The binder, a nanobody, covered a surface of the Actinomycetes mRNA interferase MazF3 made up of a short strand, neighbouring loops and one face of a helix. All structures and outcomes described here were computed, not measured.

Target sequence: MRPIHAAHLDKTRLVLILTREIVRPHLNRVTVAPISSTIRGLSTEVPVGTANGLDHDSVISCDNIVTMPVAALGRHLGYLLPAQEEDLSAAIRAAFDLD

Starting nanobody: EVQLQASGGGLVQAGGSLRLSCAASRSISGVINEGWYRQAPGKQRELVASIYLSGYTLYPDSVKGRFAISRDNAENTVYLQMNSLKPEDTAVYYCNTLTASDVHFWGQGTQVTVSS

Co-folded model of the target and the binder:
């Protein structure tokens, strides 16, 4: 399951780890998608909430994918659930025009 | 061309229930989510429920706990169960499908009127 962490980017944000877990322990940088409480309704947004370890409804924003230093990751909050992988796949495909 | 057909609206007393249906004429490729919106006279259209590929649902606070969205993929149909209806729920209700290219398919509206 993909973890959700606090992260120290331009400000403290929540992020979903996108970098594959099998290689992540060997890397100094990770690729992440930021999580926002502002829900815009875009095809590139994936809904997450209390089932994922968050305090309220939020969205993963696949339009703002960024690579960051592992040292900037903070506390672990939860996970993207296995069933939500298809929402993530669809949003990433939409964000990068892959279909 | 895909057509969305909304039905199930009507007149109901406050505290009552209605179930709206939205049937697609065929399956739509590249779906991100499906949802229901409403628009009262003189107001902007607002989201009342959405359902994603995973089955994850979202509701605004104004309807949370009273409305439930569901989907039957075999019938290309999305439902909105509306319980504990209030006069402020009076609006034209529209179903919607959002695709990967941010294209919205809209159904024709169905009127819901809640009398006090």
């Amino acid at each position: 399951m993909r973890p959700i962490h606090a992260a120290h980017l331009d400000k403290t944000r929540l992020v979903l780890i996108l970098t594959r877990e099998i290689v992540r322990p060997h890397l100094n940088r990770v690729t992440v998608a930021p999580i926002s409480s502002t829900i815009r309704g875009l095809s590139t947004e994936v809904p997450v909430g209390t089932a994922n370890g968050l305090d309220h409804d939020s969205v993963i924003s696949c339009d703002n994918i960024v690579t960051m230093p592992v040292a900037a990751l903070g506390r672990h909050l939860g996970y993207l659930l296995p069933a939500q992988e298809e929402d993530l796949s669809a949003a990433i495909r939409a964000a990068f025009d892959l279909d | 061309e895909v057509q969305l057909q909304a039905s199930g609206g009507g007149l109901v007393q406050a505290g009552g229930s209605l179930r709206l249906s939205c049937a697609a004429s065929r399956s739509i490729s590249g779906v991100i989510n499906e949802g229901w919106y409403r628009q009262a006279p003189g107001k902007q259209r607002e989201l009342v429920a959405s359902i994603y590929l995973s089955g994850y649902t979202l509701y605004p606070d104004s309807v949370k706990g009273r409305f439930a969205i569901s989907r039957d993929n075999a019938e290309n149909t999305v439902y909105l169960q509306m319980n504990s209806l209030k006069p402020e729920d009076t609006a034209v209700y529209y179903c919607n499908t959002l695709t990967a290219s941010d294209v919205h398919f809209w159904g024709q509206g169905t009127q819901v009127t809640v009398s006090s």

Residues are numbered sequentially along each chain, not by an antibody scheme. Substitutions are always in the binder, and MazF3 residues are labelled as target. Initially, CDR2 lay across target Pro47 and the helix bearing Asp87, while CDR1 and CDR3 met target Ser43. The starting design was the first lead.

## Step 1: Positions 56 and 102

Swapped into the current lead, Tyr56 to Ser (CDR2) and Asp102 to Thr (CDR3) severely impaired predicted binding. Tyr56 had rested against target Pro47, Val48 and Gln84 and hydrogen-bonded to the Val48 and Gly49 backbone, while Asp102 had bonded to target Ser43. The variant could not be placed reliably, perhaps because of lost reach or charge.

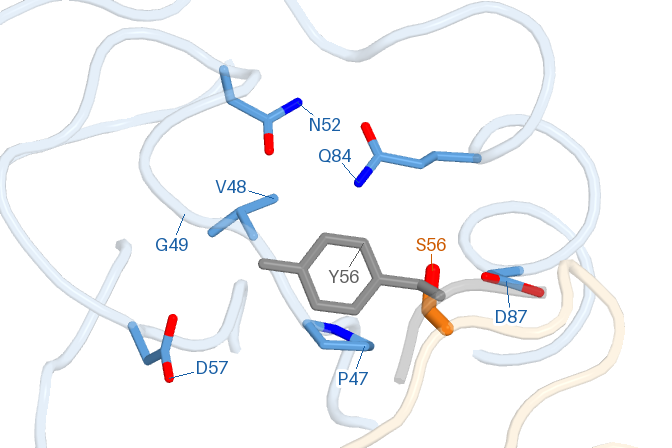
Tyr56 to Ser near target Pro47, Val48 and Gly49, with the old side chain gray, the new one orange and target residues blue. Throughout, dashed lines are the polar contacts of just the one model drawn; the text follows the consensus of the predictions, so the two can differ.

## Step 2: Position 53

Leu53 to His (CDR2) was predicted to impair recognition greatly. Leucine had touched target Glu86 and bonded through its backbone to target Asp87. No dependable binding mode emerged, so the flat, polar imidazole may have fitted this helix face poorly.

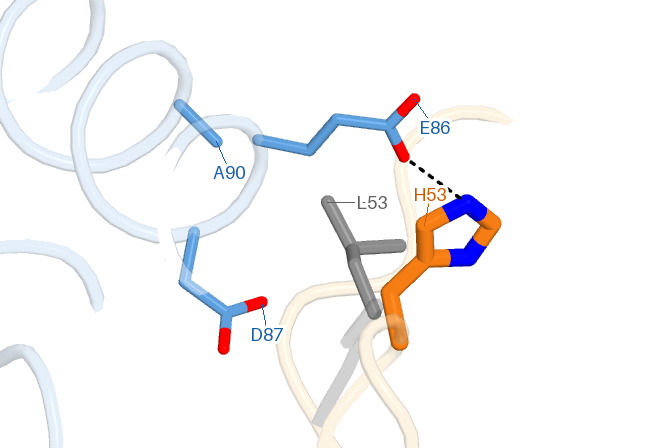
Leu53 to His near target Glu86, Asp87 and Ala90.

## Step 3: Positions 52 and 98

The variant with Tyr52 to Trp (CDR2) and Leu98 to Lys (CDR3) was judged far worse in predicted binding. Tyr52 had leaned on target Pro47, and Leu98 on target Ser43. Added bulk or charge could each have interfered, but the complex was too uncertain to tell.

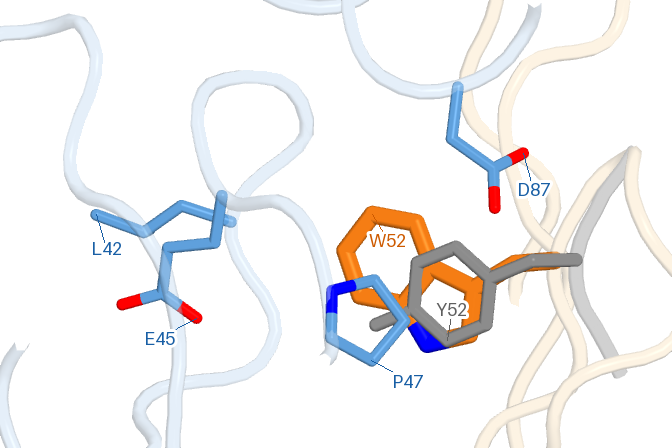
Tyr52 to Trp near target Leu42, Glu45 and Pro47.

## Step 4: Positions 58 and 102

Leu58 to Ser (CDR2) with Asp102 to Gly was expected to weaken the complex substantially. The pair removed the hydrocarbon covering target Pro47 and Asp57 and the carboxylate beside target Ser43. No credible arrangement was found.

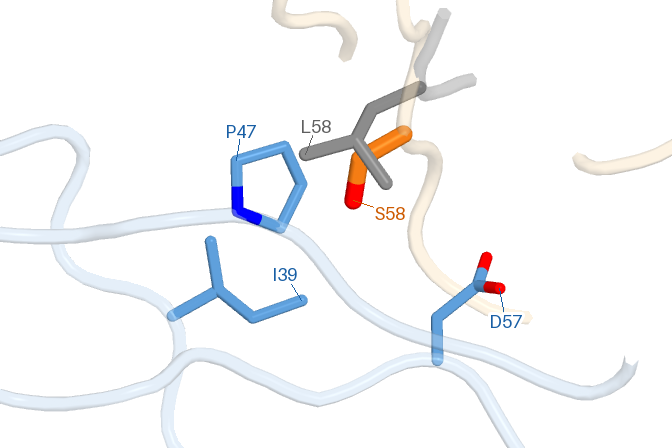
Leu58 to Ser near target Ile39, Pro47 and Asp57.

## Step 5: Positions 52 and 98

With Tyr52 to Phe and Leu98 to Ile, modelled binding worsened sharply. Both changes were conservative, removing a hydroxyl near target Pro47 and moving a branch near target Ser43. The binder's position nevertheless became uncertain, which the original contacts did not explain.

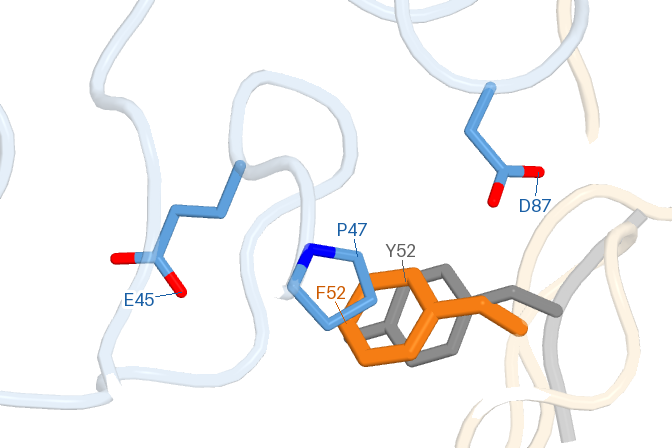
Tyr52 to Phe near target Glu45, Pro47 and Asp87.

## Step 6: Positions 52 and 56

Between the current lead and a variant with Tyr52 to Trp and Tyr56 to His, the better predicted binder was by far the lead. Both tyrosines had contacted target Pro47, and the shorter histidine may not have reached the target backbone. No trustworthy complex was obtained.

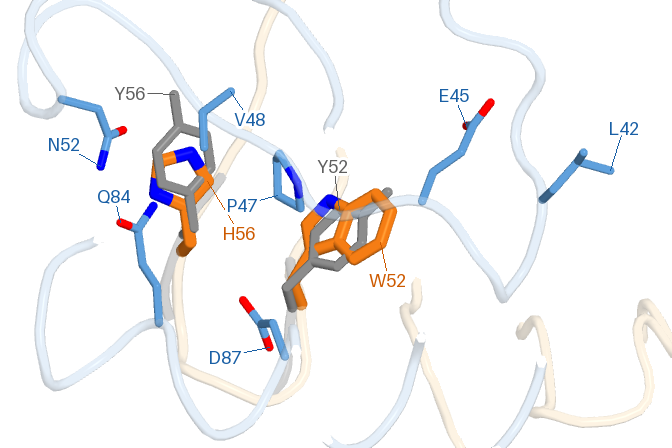
Tyr56 to His and Tyr52 to Trp near target Pro47, Val48 and Gln84.

## Step 7: Positions 56 and 102

Introducing Tyr56 to Trp and Asp102 to Tyr greatly reduced predicted binding. Larger rings replaced the residues that had bonded to target Val48, Gly49 and Ser43, possibly disturbing those bonds. The binding mode was unresolved.

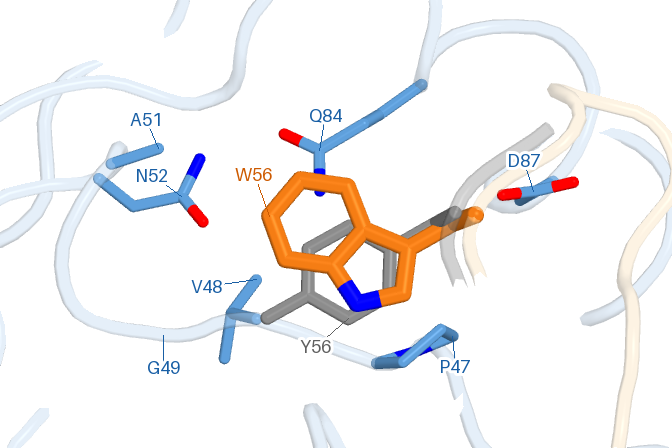
Tyr56 to Trp near target Pro47, Val48 and Gly49.

## Step 8: Positions 54 and 58

According to the model, Ser54 to Asn (CDR2) with Leu58 to Ala probably impaired recognition severely. Ser54 had nestled against target Ala83 and Gln84, bonding to Asp87 through both backbone and side chain. Asparagine may have crowded that site, or alanine uncovered target Pro47, but no reliable structure distinguished these possibilities.

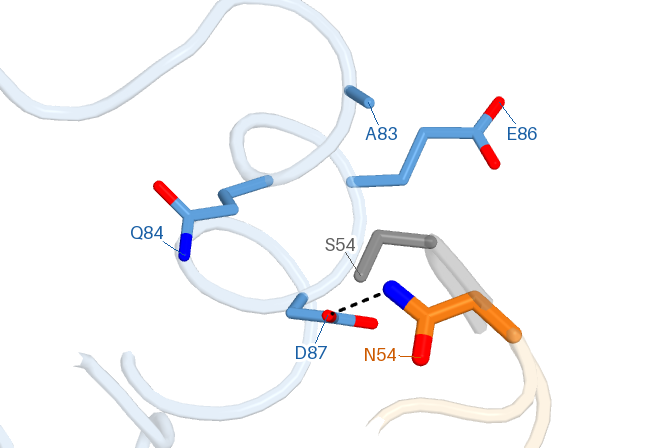
Ser54 to Asn near target Ala83, Gln84 and Asp87.

## Step 9: Positions 53 and 56

The variant with Leu53 to Asn and Tyr56 to Phe was rated far worse in computed binding. It lacked both the nonpolar side chain against target Glu86 and the hydroxyl facing the target Val48 and Gly49 backbone. Its placement was again uncertain.

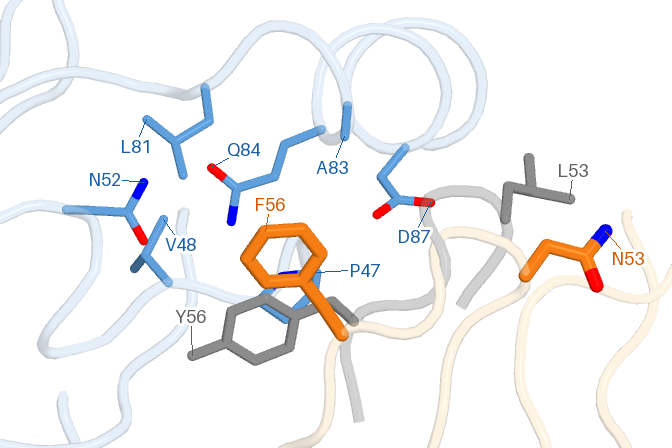
Tyr56 to Phe and Leu53 to Asn near target Pro47, Val48 and Asp87.

## Step 10: Position 98

Leu98 to Ile alone was expected to weaken the complex greatly. The contact with target Ser43 gave way to an ill-defined binding mode. Because the two residues are isomers, shape probably mattered more than hydrophobicity. This substitution could have accounted for step 5 by itself.

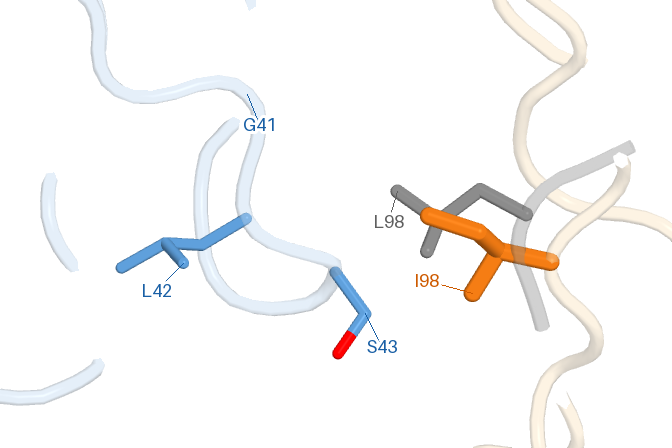
Leu98 to Ile near target Gly41, Leu42 and Ser43.

## Step 11: Positions 56 and 98

With Tyr56 to Trp and Leu98 to Met, predicted binding fell steeply. Met98 touched target Leu42 as well as Ser43. Trp56 kept the tyrosine's packing and added target Ala51, but lost the hydrogen bonds to the target backbone. Broader contact apparently did not compensate.

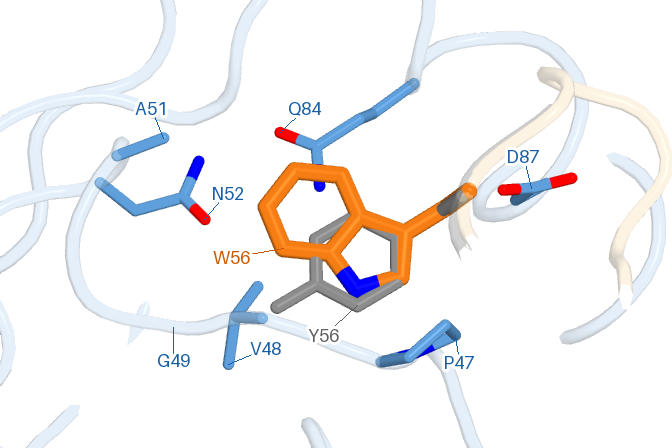
Tyr56 to Trp near target Pro47, Val48, Ala51 and Gln84.

## Step 12: Positions 28 and 57

Between the current lead and a variant with Ile28 to Val (CDR1) and Thr57 to Ala (CDR2), the better predicted binder was the variant. Neither position touched the target consistently before or after, so contacts did not explain the gain. Both substitutions were carried forward.

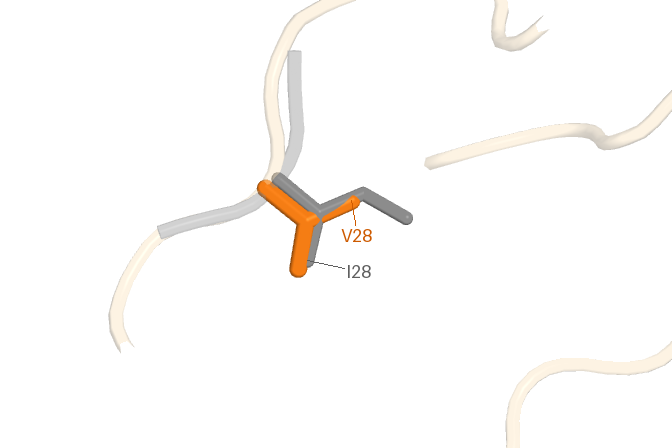
Ile28 to Val, with no target residue close enough to be drawn.

## Step 13: Positions 56 and 99

Placed in the current lead, Tyr56 to Leu and Thr99 to Glu (CDR3) severely impaired modelled binding. Leu56 retained target Pro47 but lost Val48, Gln84 and the bond to Gly49, consistent with a shorter side chain lacking a hydroxyl. Glu99, like threonine, only grazed target Ser43, and binder Ser54 left target Ala83.

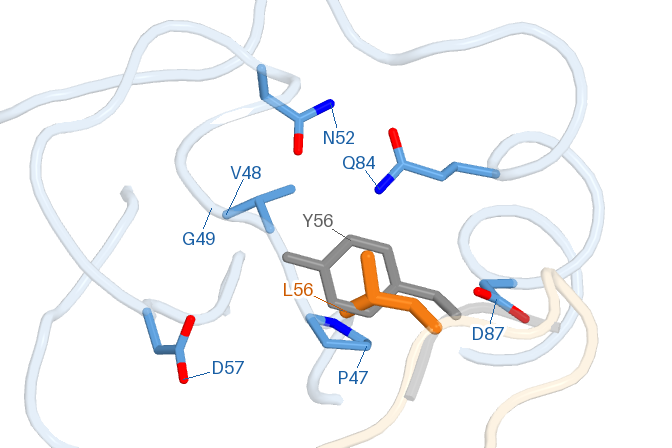
Tyr56 to Leu near target Pro47, Val48, Gly49 and Gln84.

## Step 14: Positions 32 and 58

Ile32 to Arg (CDR1) with Leu58 to Arg was predicted to impair recognition. Both kept their packing, with Arg32 still against target Ser43 and Ala90. Arg32 added a bond to the target Ser43 backbone, and Arg58 formed a salt bridge with target Asp57 and bonded to the Val48 and Ser58 backbone. However, binder Ser54 lost target Ala83 and Gln84, and binder Leu98 lost Ser43, suggesting that the long side chains unseated the nanobody slightly.

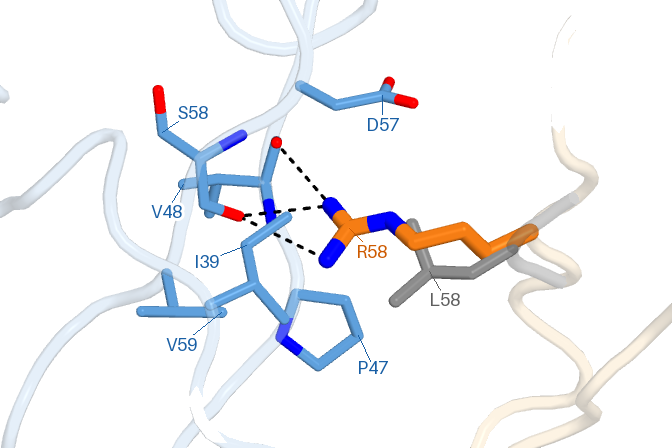
Leu58 to Arg near target Val48, Asp57 and Ser58.

## Step 15: Position 101

The Ser101 to Asn variant (CDR3) was judged better in predicted binding and became the current lead. Serine had made no persistent contact, whereas the Asn101 backbone bonded to target Ser43, replacing a bond from binder Ala100. Binder Asp102 reached target Leu42, and binder Tyr56 gained bonds to target Asp57 and the Val48 backbone. The benefit therefore probably came from a small adjustment of the loop.

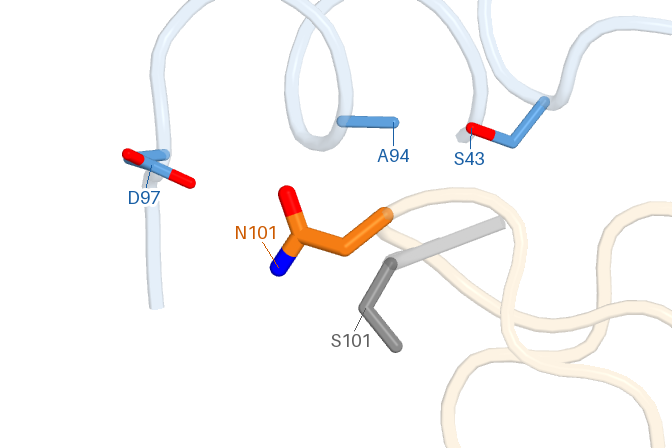
Ser101 to Asn near target Ser43, Ala94 and Asp97.

## Step 16: Positions 32 and 58

Ile32 to Arg with Leu58 to Ile was expected to weaken the complex considerably. Arg32 merely kept the existing contacts. Ile58 added target Ile39, and other contacts appeared, including a bond from the binder Tyr59 backbone to target Asp57. Yet binder Ser54 again left target Ala83 and Gln84, and Tyr56 lost its bond to target Val48. Arg32, shared with step 14, was a plausible but unisolated cause.

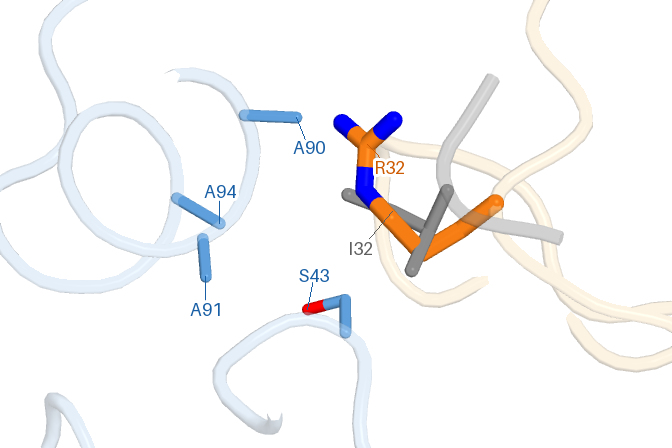
Ile32 to Arg near target Ser43, Ala90 and Ala94.

## Step 17: Positions 30 and 99

With Gly30 to Arg (CDR1) and Thr99 to Ile, predicted binding improved, and both were retained. Arg30 newly brushed target Asp99, which might have offered weak electrostatic attraction. Ile99 remained marginal at target Ser43, and binder Asp102 lost target Leu42. These contacts did not clearly explain the gain.

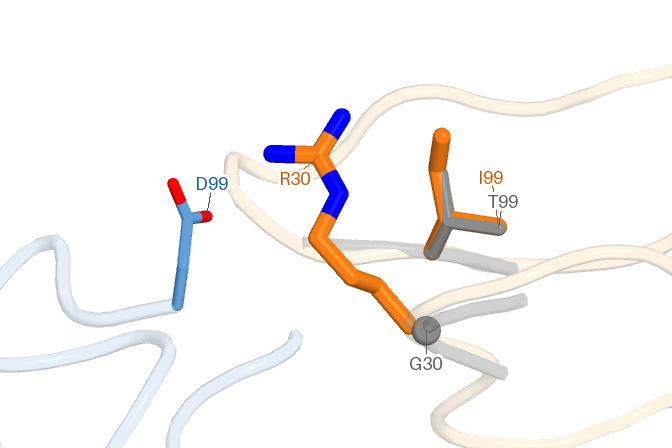
Gly30 to Arg and Thr99 to Ile, with target Asp99.

## Step 18: Positions 56 and 98

Between the current lead and a variant with Tyr56 to Phe and Leu98 to Gly, the model strongly preferred the lead. Phe56 kept only target Pro47, losing the bonds to Val48, Gly49 and Asp57, and Gly98 lost target Ser43. The nanobody shifted, with its Asn33 and Tyr37 bonding to the target backbone around Gly41 while Ser54 and Leu58 shed contacts. The hydroxyl and the leucine may both have helped fix its orientation.

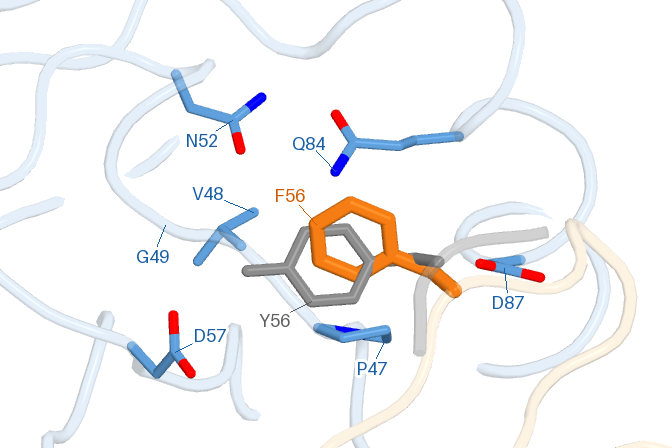
Tyr56 to Phe near target Pro47, Val48, Gly49 and Asp57.

## Step 19: Positions 52 and 98

Introducing Tyr52 to Arg and Leu98 to Tyr greatly impaired predicted binding. A flexible cation replaced the ring on target Pro47, and a bulky ring replaced the leucine on target Ser43. Either could have fitted poorly, and no dependable complex emerged.

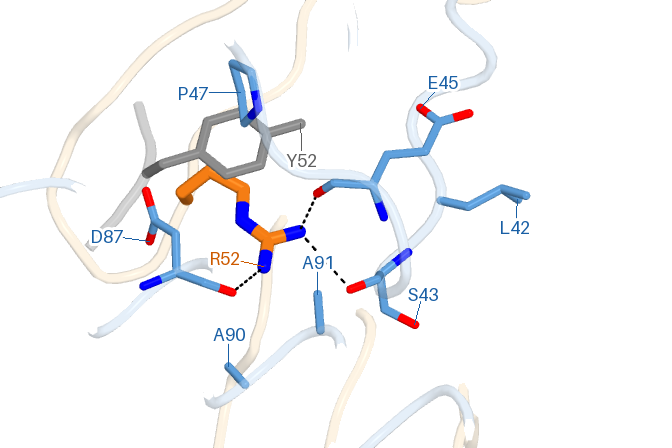
Tyr52 to Arg near target Glu45, Pro47 and Asp87.

## The final design and the target's preferences

The best design was that of step 17, carrying Ile28 to Val, Gly30 to Arg, Thr57 to Ala, Thr99 to Ile and Ser101 to Asn. Its interface was modelled with confidence, and its predicted binding was far better than that of the starting design.

Final nanobody: EVQLQASGGGLVQAGGSLRLSCAASRSVSRVINEGWYRQAPGKQRELVASIYLSGYALYPDSVKGRFAISRDNAENTVYLQMNSLKPEDTAVYYCNTLIANDVHFWGQGTQVTVSS

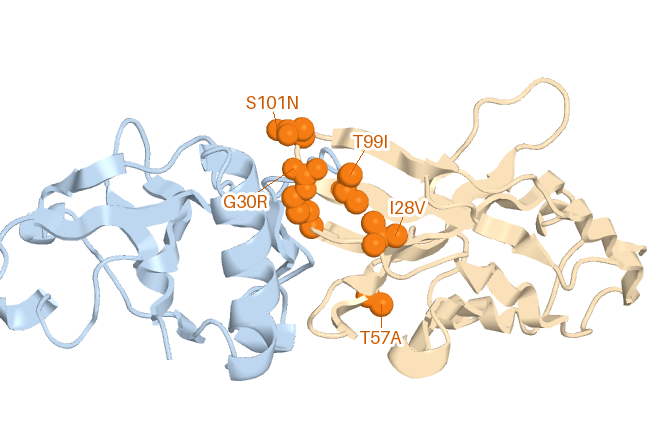
The whole final complex, with the target pale blue, the binder pale orange and side chains differing from the start as orange spheres.

The predictions favored preserving CDR2's contacts. Tyr56 supplied a ring for target Pro47 and Val48 and a hydroxyl for the nearby backbone and Asp57. Aromatic Tyr52 and aliphatic Leu58 also covered target Pro47, while nonpolar Leu53 and small, polar Ser54 held the helix at target Asp87. Framework Lys64, never varied, provided a positive charge opposite target Asp57. Around target Ser43, the favored arrangement was nonpolar Ile32 and Leu98 with hydrogen bonds from Asp102 and the Asn101 backbone.

Among these positions, only Leu53, Leu98 and Asn101 were supported by single substitutions, so the other preferences were less certain. Overall, the predictions favored changes at the margins of the interface. They disfavored replacing Tyr56, reshaping Leu98 even conservatively, and gaining new contacts at the expense of the fit of Ser54 against the target helix.